Side-chain swaps in a minibinder against a glutathione S-transferase C-terminal domain-containing protein

The target is a glutathione S-transferase C-terminal domain-containing protein from Phenylobacterium sp.

Target sequence: MVENHFGWTMVHTRWLTPENFAKGPAHFFDQMPPTVQENVRREAQGRVAESVRAVGVGRHAEAEILALGVRSLAALSALLGDKPFMMGPRPTSVDAVAFGMLAGVLTPFFEAPLRDRAMTFGNLTAYVDHMMAGIYPEFAWTPLNLPAQRVAA

Starting binder: GNYVKAVELKLKNGIKLLIFAVFEDDSVAIALLVNVKGNFYPAFISFPADSSDEEIKKALKKLLRKSARLYGVISDDEDEIEEFAEKILKKIR

Predicted starting complex, target first:
Amino acid sequence: MVENHFGWTMVHTRWLTPENFAKGPAHFFDQMPPTVQENVRREAQGRVAESVRAVGVGRHAEAEILALGVRSLAALSALLGDKPFMMGPRPTSVDAVAFGMLAGVLTPFFEAPLRDRAMTFGNLTAYVDHMMAGIYPEFAWTPLNLPAQRVAA
Amino acid sequence: GNYVKAVELKLKNGIKLLIFAVFEDDSVAIALLVNVKGNFYPAFISFPADSSDEEIKKALKKLLRKSARLYGVISDDEDEIEEFAEKILKKIR
Repeated sequence: MVENHFGWTMVHTRWLTPENFAKGPAHFFDQMPPTVQENVRREAQGRVAESVRAVGVGRHAEAEILALGVRSLAALSALLGDKPFMMGPRPTSVDAVAFGMLAGVLTPFFEAPLRDRAMTFGNLTAYVDHMMAGIYPEFAWTPLNLPAQRVAA
Repeated sequence: GNYVKAVELKLKNGIKLLIFAVFEDDSVAIALLVNVKGNFYPAFISFPADSSDEEIKKALKKLLRKSARLYGVISDDEDEIEEFAEKILKKIR
């Protein structure tokens, strides 16, 4: 359920809003011959729109998906509390899903209402920063927060 | 106890695959984060901990197809999917 809510919200926001499409997914097609790039982009965007429509995401479903996403953020924040990982001192399968979805939601590149709400949960942003630093120390991740004091240590 | 493996694979055109695998007593959960110009596109799969290498590779191919279909950021060519699944399997084993 959490994966489905965030997944379709991210798909809609990135592919079906003009500004986000132009700066993000439109570039997936930069390696196509220039003479066909616009047509390929239009066709790909149309397939995404059909997929979003087929799962019942319309005007009302979009607002409901955002609201469910926000409730999921609040639930994850409450579950995490001040722990280093969702279930305690070590990662579990819950962290695979939580980290993956939160990293996707917290991508600073897109104009996204769900991201704006996610940024208000300080422990979730700190969690993503902590996971990125620990798992991918060589990946260039710009911290979402100032480095936290070692309060949870 | 649980353990984790993290894999980074660089694809053509500046696309990166970041794999986060969590191994538990009875299951493995994998997050695939496709990174394009700093943007993450997540996909997920899980499977039993006692899965064979062939079953794991099949699950990885399913994960890659899911990411290709949802985000359009990686190839849906079956030969390339097989190649990537094999590279990931070798890194997490």

All structures and binding changes described here are computational predictions rather than experimental observations.

1. The first mutant swaps V to F at binder position 73, a loop residue resting against target F28. This variant is predicted to bind about as well as the starting binder, which remains the working design. The larger side chain still meets only F28, so its extra bulk appears to add little.

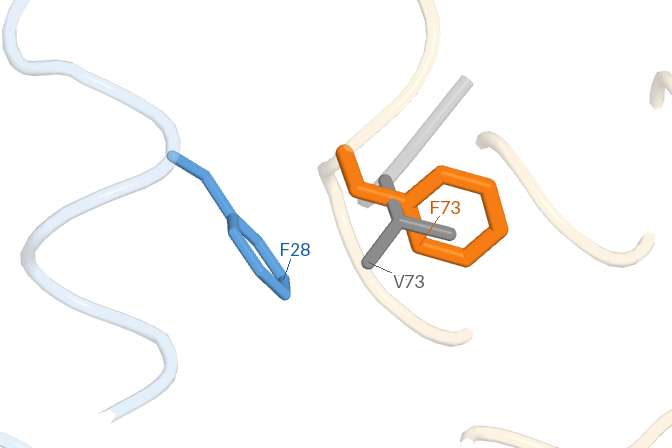
V73F beside target F28, with the old side chain in gray, the new one in orange and the target residue in blue. Throughout, dashed lines are the polar contacts of just the one model drawn; the description keeps to bonds found in a majority of the models.

2. This mutant swaps V to K at position 22, E to F at 24, F to E at 40 and P to L at 42. Binder V22 and E24 contact target T92 and S93, with E24 hydrogen-bonding to S93. Binder F40 lies against target M132, F139 and W141, and binder P42 against target M10, G100 and M101. The predicted outcome is a large loss of binding. The mutant cannot be placed reliably. Charge on a nonpolar patch, lost hydrogen bonds and crowding are all possible causes.

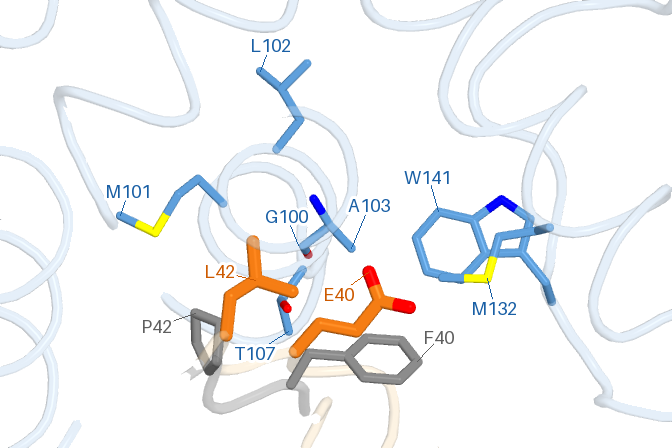
F40E and P42L, overlaid on the earlier design's pose, near target G100, M101, M132 and W141.

3. The swap is N to F at position 39, in strand 4, where the asparagine touches target T107, F109 and F110. The variant is predicted to be affinity-preserving and is not retained. The ring also reaches target G24 and F28, but the wider contact brings no evident benefit.

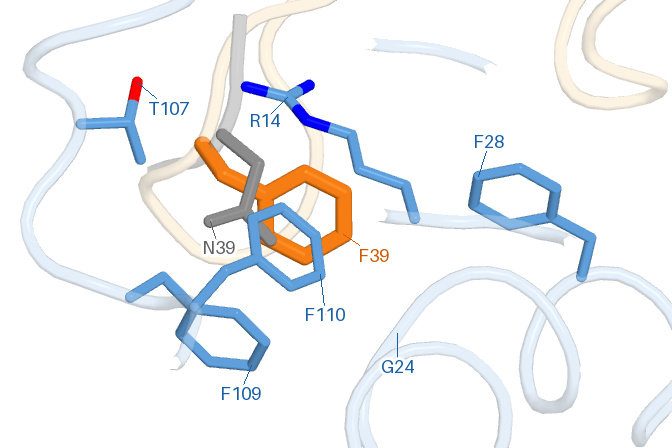
N39F among target G24, F28, T107, F109 and F110.

4. The swaps are V to Y at position 7, L to R at 18, A to S at 31 and F to E at 40. Binder V7 grazes target Y136, L18 contacts target Y136 and F139, A31 meets target A96, and F40 occupies the patch around target W141. For this variant, the computed affinity declines. Its pose is uncertain, but replacing hydrophobic residues with charged ones beside the target's aromatic rings is a plausible cost.

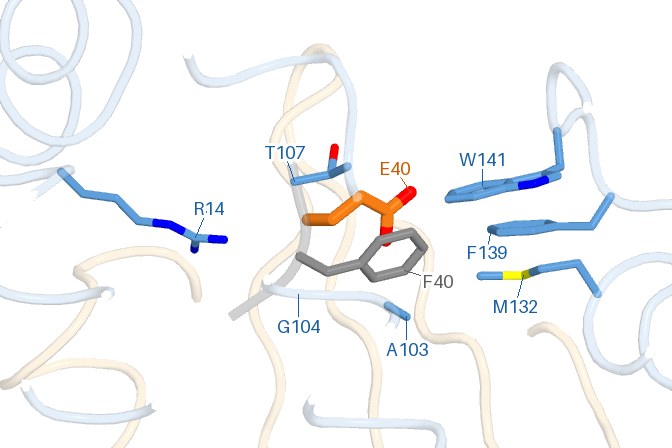
F40E near target M132, F139 and W141.

5. This mutant swaps N to S at position 13, V to W at 22, F to V at 40 and Y to I at 71. On the target, the old residues respectively touch Q31, the T92 and S93 pair, the W141 patch, and V11. The variant is expected to lose much of its affinity. No dependable pose emerges. Tryptophan may be too large at 22, or valine too short at 40, but neither swap is isolated.

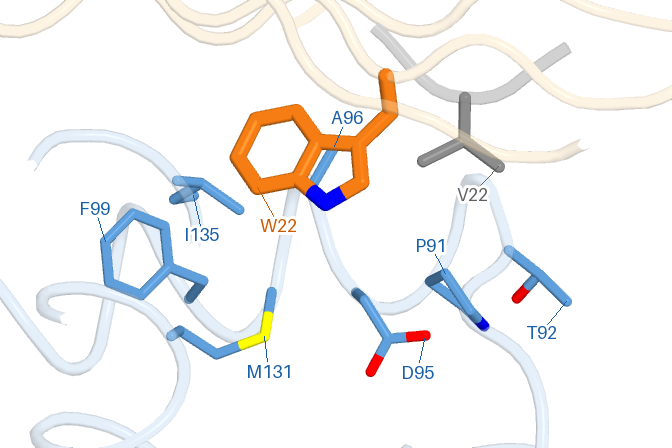
V22W near target P91, T92, D95 and A96.

6. The swaps are N to L at position 2, A to M at 6 and F to L at 44. Binder N2 hydrogen-bonds to the backbone of target P91, A6 sits against target I135 and Y136, and F44 covers target E3, V97, G100 and M101. With these swaps, predicted affinity falls sharply. The new contacts cannot be assigned with confidence. A flat ring may suit the helix surface at target G100 better than leucine does, although the other swaps could also contribute.

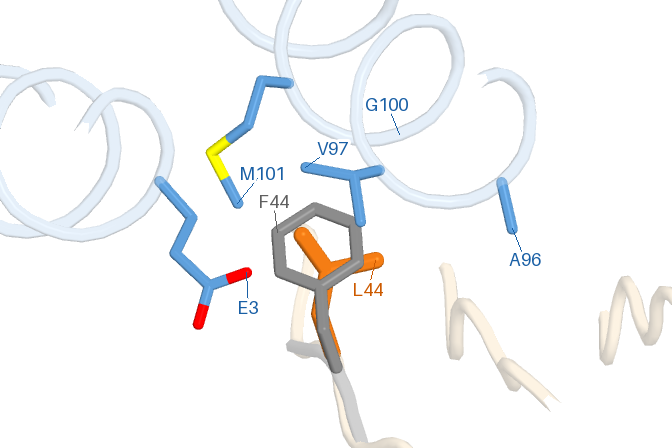
F44L beside target E3, V97, G100 and M101.

7. The swap is E to L at position 8, in strand 1, where the glutamate only brushes target F139. This variant is predicted to bind better and becomes the working design. Leucine settles against target E138. The swap probably removes repulsion between neighbouring acidic groups while adding nonpolar contact.

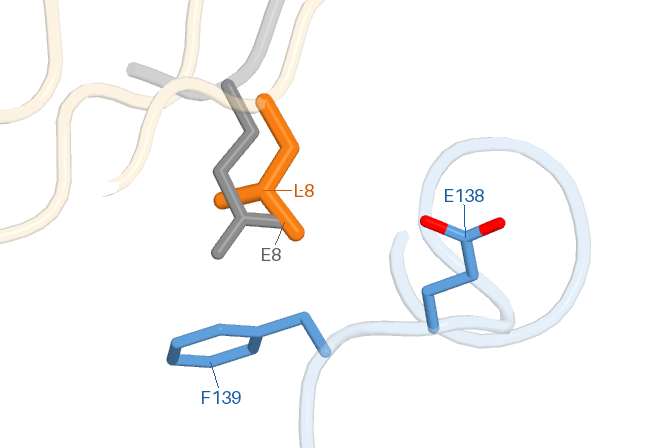
E8L beside target E138 and F139.

8. This mutant swaps L to N at position 8, F to Y at 20 and F to S at 44. Binder L8 touches target E138, F20 sits among target D95, A96, F99, M131 and I135, and F44 covers the helix around target G100. The computed outcome is a large loss of binding. Binder N8 hydrogen-bonds to target E138 and Y20 stays in much the same site, while S44 keeps only a faint contact with target V97. Losing the ring at 44 is a likely cause, consistent with mutant 6, though not separable from the other swaps.

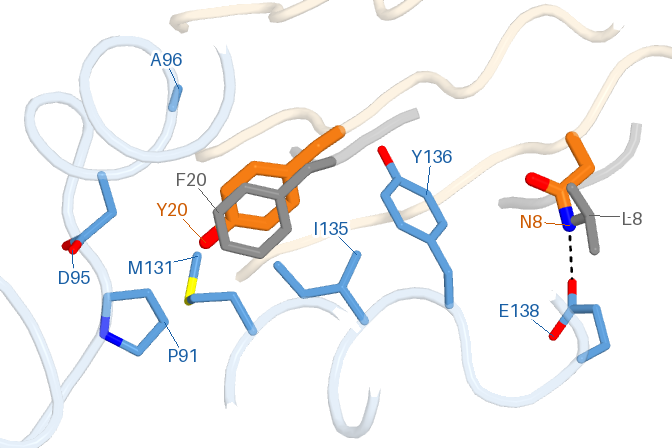
F20Y and L8N near target A96, I135, Y136 and E138.

9. The swaps are S to K at position 27, V to F at 36 and F to L at 40. Binder S27 and V36, in strand 3, make no stable target contact in the working design, while F40 touches target A103, M132, F139 and W141. The variant is predicted to be affinity-enhancing and becomes the working design. Binder K27 hydrogen-bonds to target S93, F36 reaches target H27 and F28, and G38 gains a backbone hydrogen bond to target T107. L40 retains the old contacts except target M132. The added contacts may explain the gain, with leucine apparently an adequate hydrophobic substitute at 40.

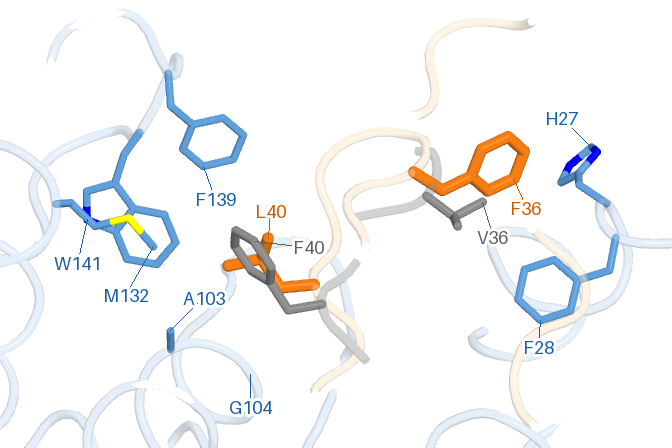
F40L and V36F with target H27, F28, A103, F139 and W141.

10. This mutant swaps F to Y at position 20, L to E at 70 and D to E at 77. Binder F20 contacts target D95, A96, M131 and I135, helical L70 skims target W15 and F28, and loop residue D77 has no lasting partner on the target. For this variant, modelled affinity holds steady, and the working design is unchanged. Y20 keeps the same neighbours and both glutamates remain peripheral, which probably explains the tolerance.

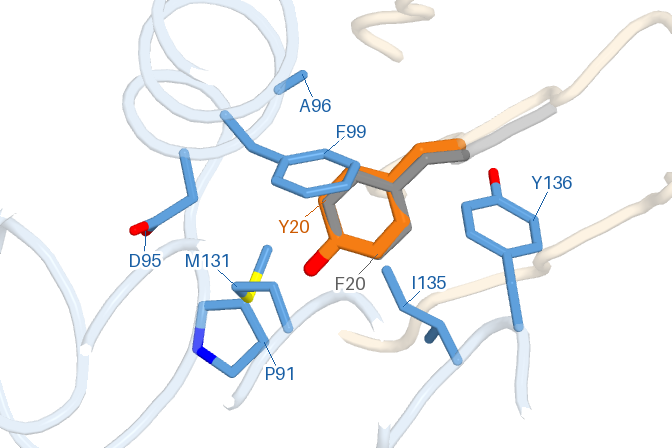
F20Y among target D95, A96, M131 and I135.

11. The swaps are V to S at position 4, L to I at 9, F to Y at 20 and N to S at 35. Binder V4 rests on target P91, L9 makes no stable target contact, F20 occupies the site by target M131, and N35 touches target F139. The variant is expected to gain affinity and becomes the working design. Binder S35 still touches target F139, but S4 loosens from target P91, Y20 loses target D95, and N2 loses its hydrogen bond to target P91. These contacts do not explain the gain.

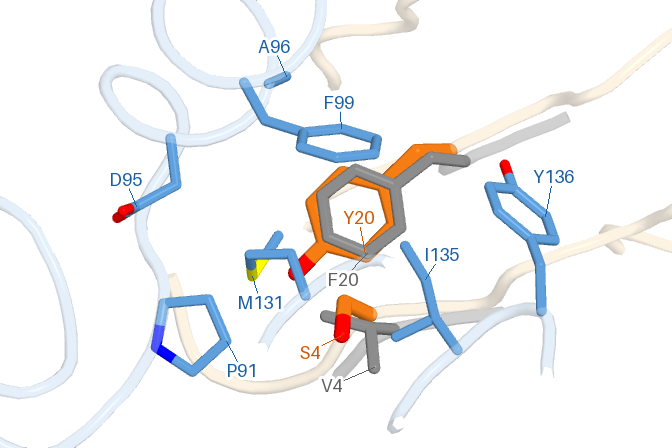
F20Y and V4S near target P91, A96, M131 and I135.

12. This mutant swaps Y to F at position 20, A to S at 31, I to T at 45 and S to I at 51. Binder Y20 contacts target A96, M131 and I135, A31 also meets A96, and the other two lack steady target contacts. With these swaps, predicted affinity is essentially unchanged, and none is retained. F20 adds target P91 and D95, and S31 hydrogen-bonds to the backbone of target A96. As in mutant 10, the hydroxyl at 20 seems to matter little.

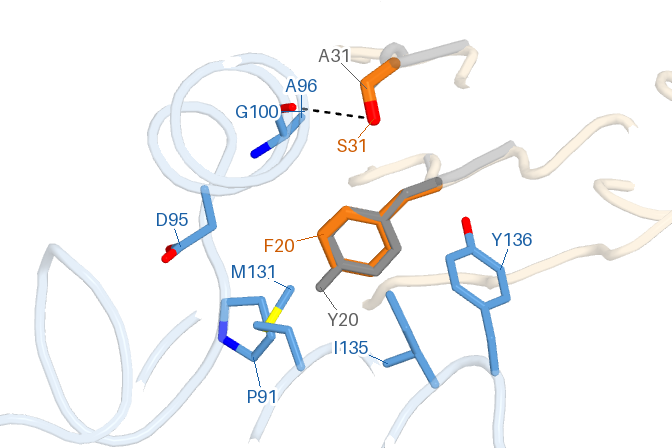
Y20F and A31S near target P91, D95, A96 and I135.

13. The swap is K to E at position 37, a loop residue in light contact with target H27, D30 and F109. This variant is predicted to bind about as well and is set aside. The glutamate only grazes F109, suggesting a position too peripheral for charge reversal to matter.

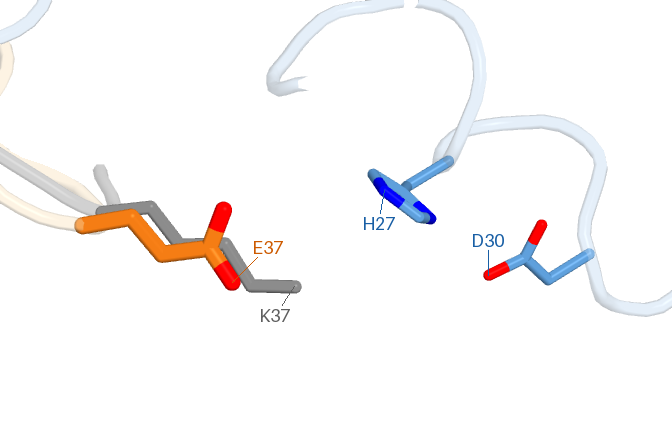
K37E beside target H27 and D30.

14. The swap is G to S at position 1, where the binder's terminus brushes target R90. The predicted outcome is no real change in binding, and the working design stands. Serine makes no lasting target contact, as might be expected at a mobile chain end.

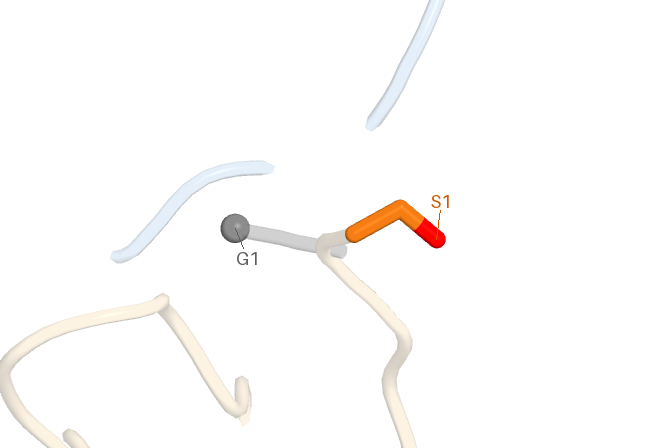
G1S, with the old binder overlaid on the new pose and no target residue close enough to draw.

15. This mutant swaps L to V at position 8, K to L at 16 and L to F at 18. All three old residues contact target F139 in the working design, and L18 also meets target Y136. The variant is predicted to be strongly affinity-lowering. F18 keeps both partners, but V8 shifts to target Y136 and L16 disengages. Binder S35 and L40 also lose target F139, and L40 loses target W141. Together, the swaps appear to disrupt the cluster around F139.

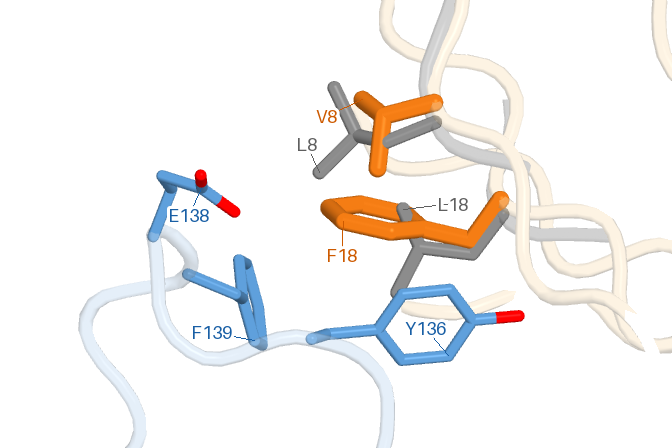
L18F and L8V near target Y136, E138 and F139.

The best design overall is mutant 11, which is predicted to bind far better than the starting binder and has a confidently modelled interface. It carries V4S, E8L, L9I, F20Y, S27K, N35S, V36F and F40L.

Final binder: GNYSKAVLIKLKNGIKLLIYAVFEDDKVAIALLVSFKGNLYPAFISFPADSSDEEIKKALKKLLRKSARLYGVISDDEDEIEEFAEKILKKIR

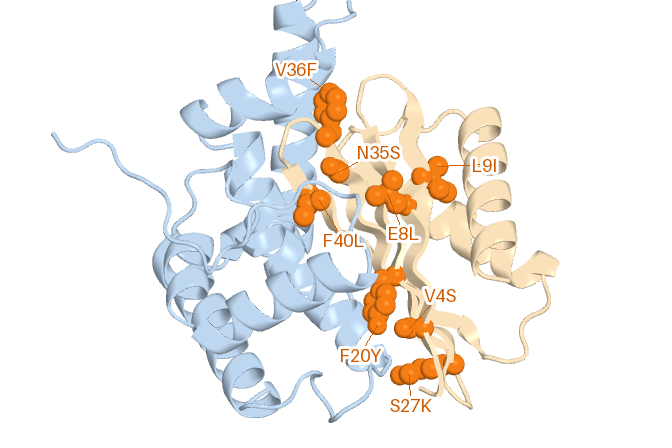
The final complex, with the target in pale blue, the binder in pale orange and side chains that differ from the start as orange spheres.

The predictions favor a largely hydrophobic sheet face against this target. Binder L8, K16, L18, S35 and L40 surround target F139, and leucine in place of glutamate at 8 is the only individually isolated gain. Position 40 accommodates leucine or phenylalanine beside target W141, and position 20 takes phenylalanine or tyrosine beside target M131 and I135. The best design keeps P42 and F44 on the helix bearing target M101, and adds F36 against target F28. Near target S93, it retains a compact V22 and a hydrogen-bonding E24. Backbone hydrogen bonds to target R14, R90, T107 and Y136 support these side-chain contacts.

The predictions disfavor charge at binder positions 18 and 40, valine at 40, lysine or tryptophan at 22, smaller side chains at 44, and combinations that loosen the cluster around target F139. Each of these cautions is inferred from mutants with several swaps. The swaps tried at binder positions 1, 37, 39 and 73 make little predicted difference, even when they add contacts.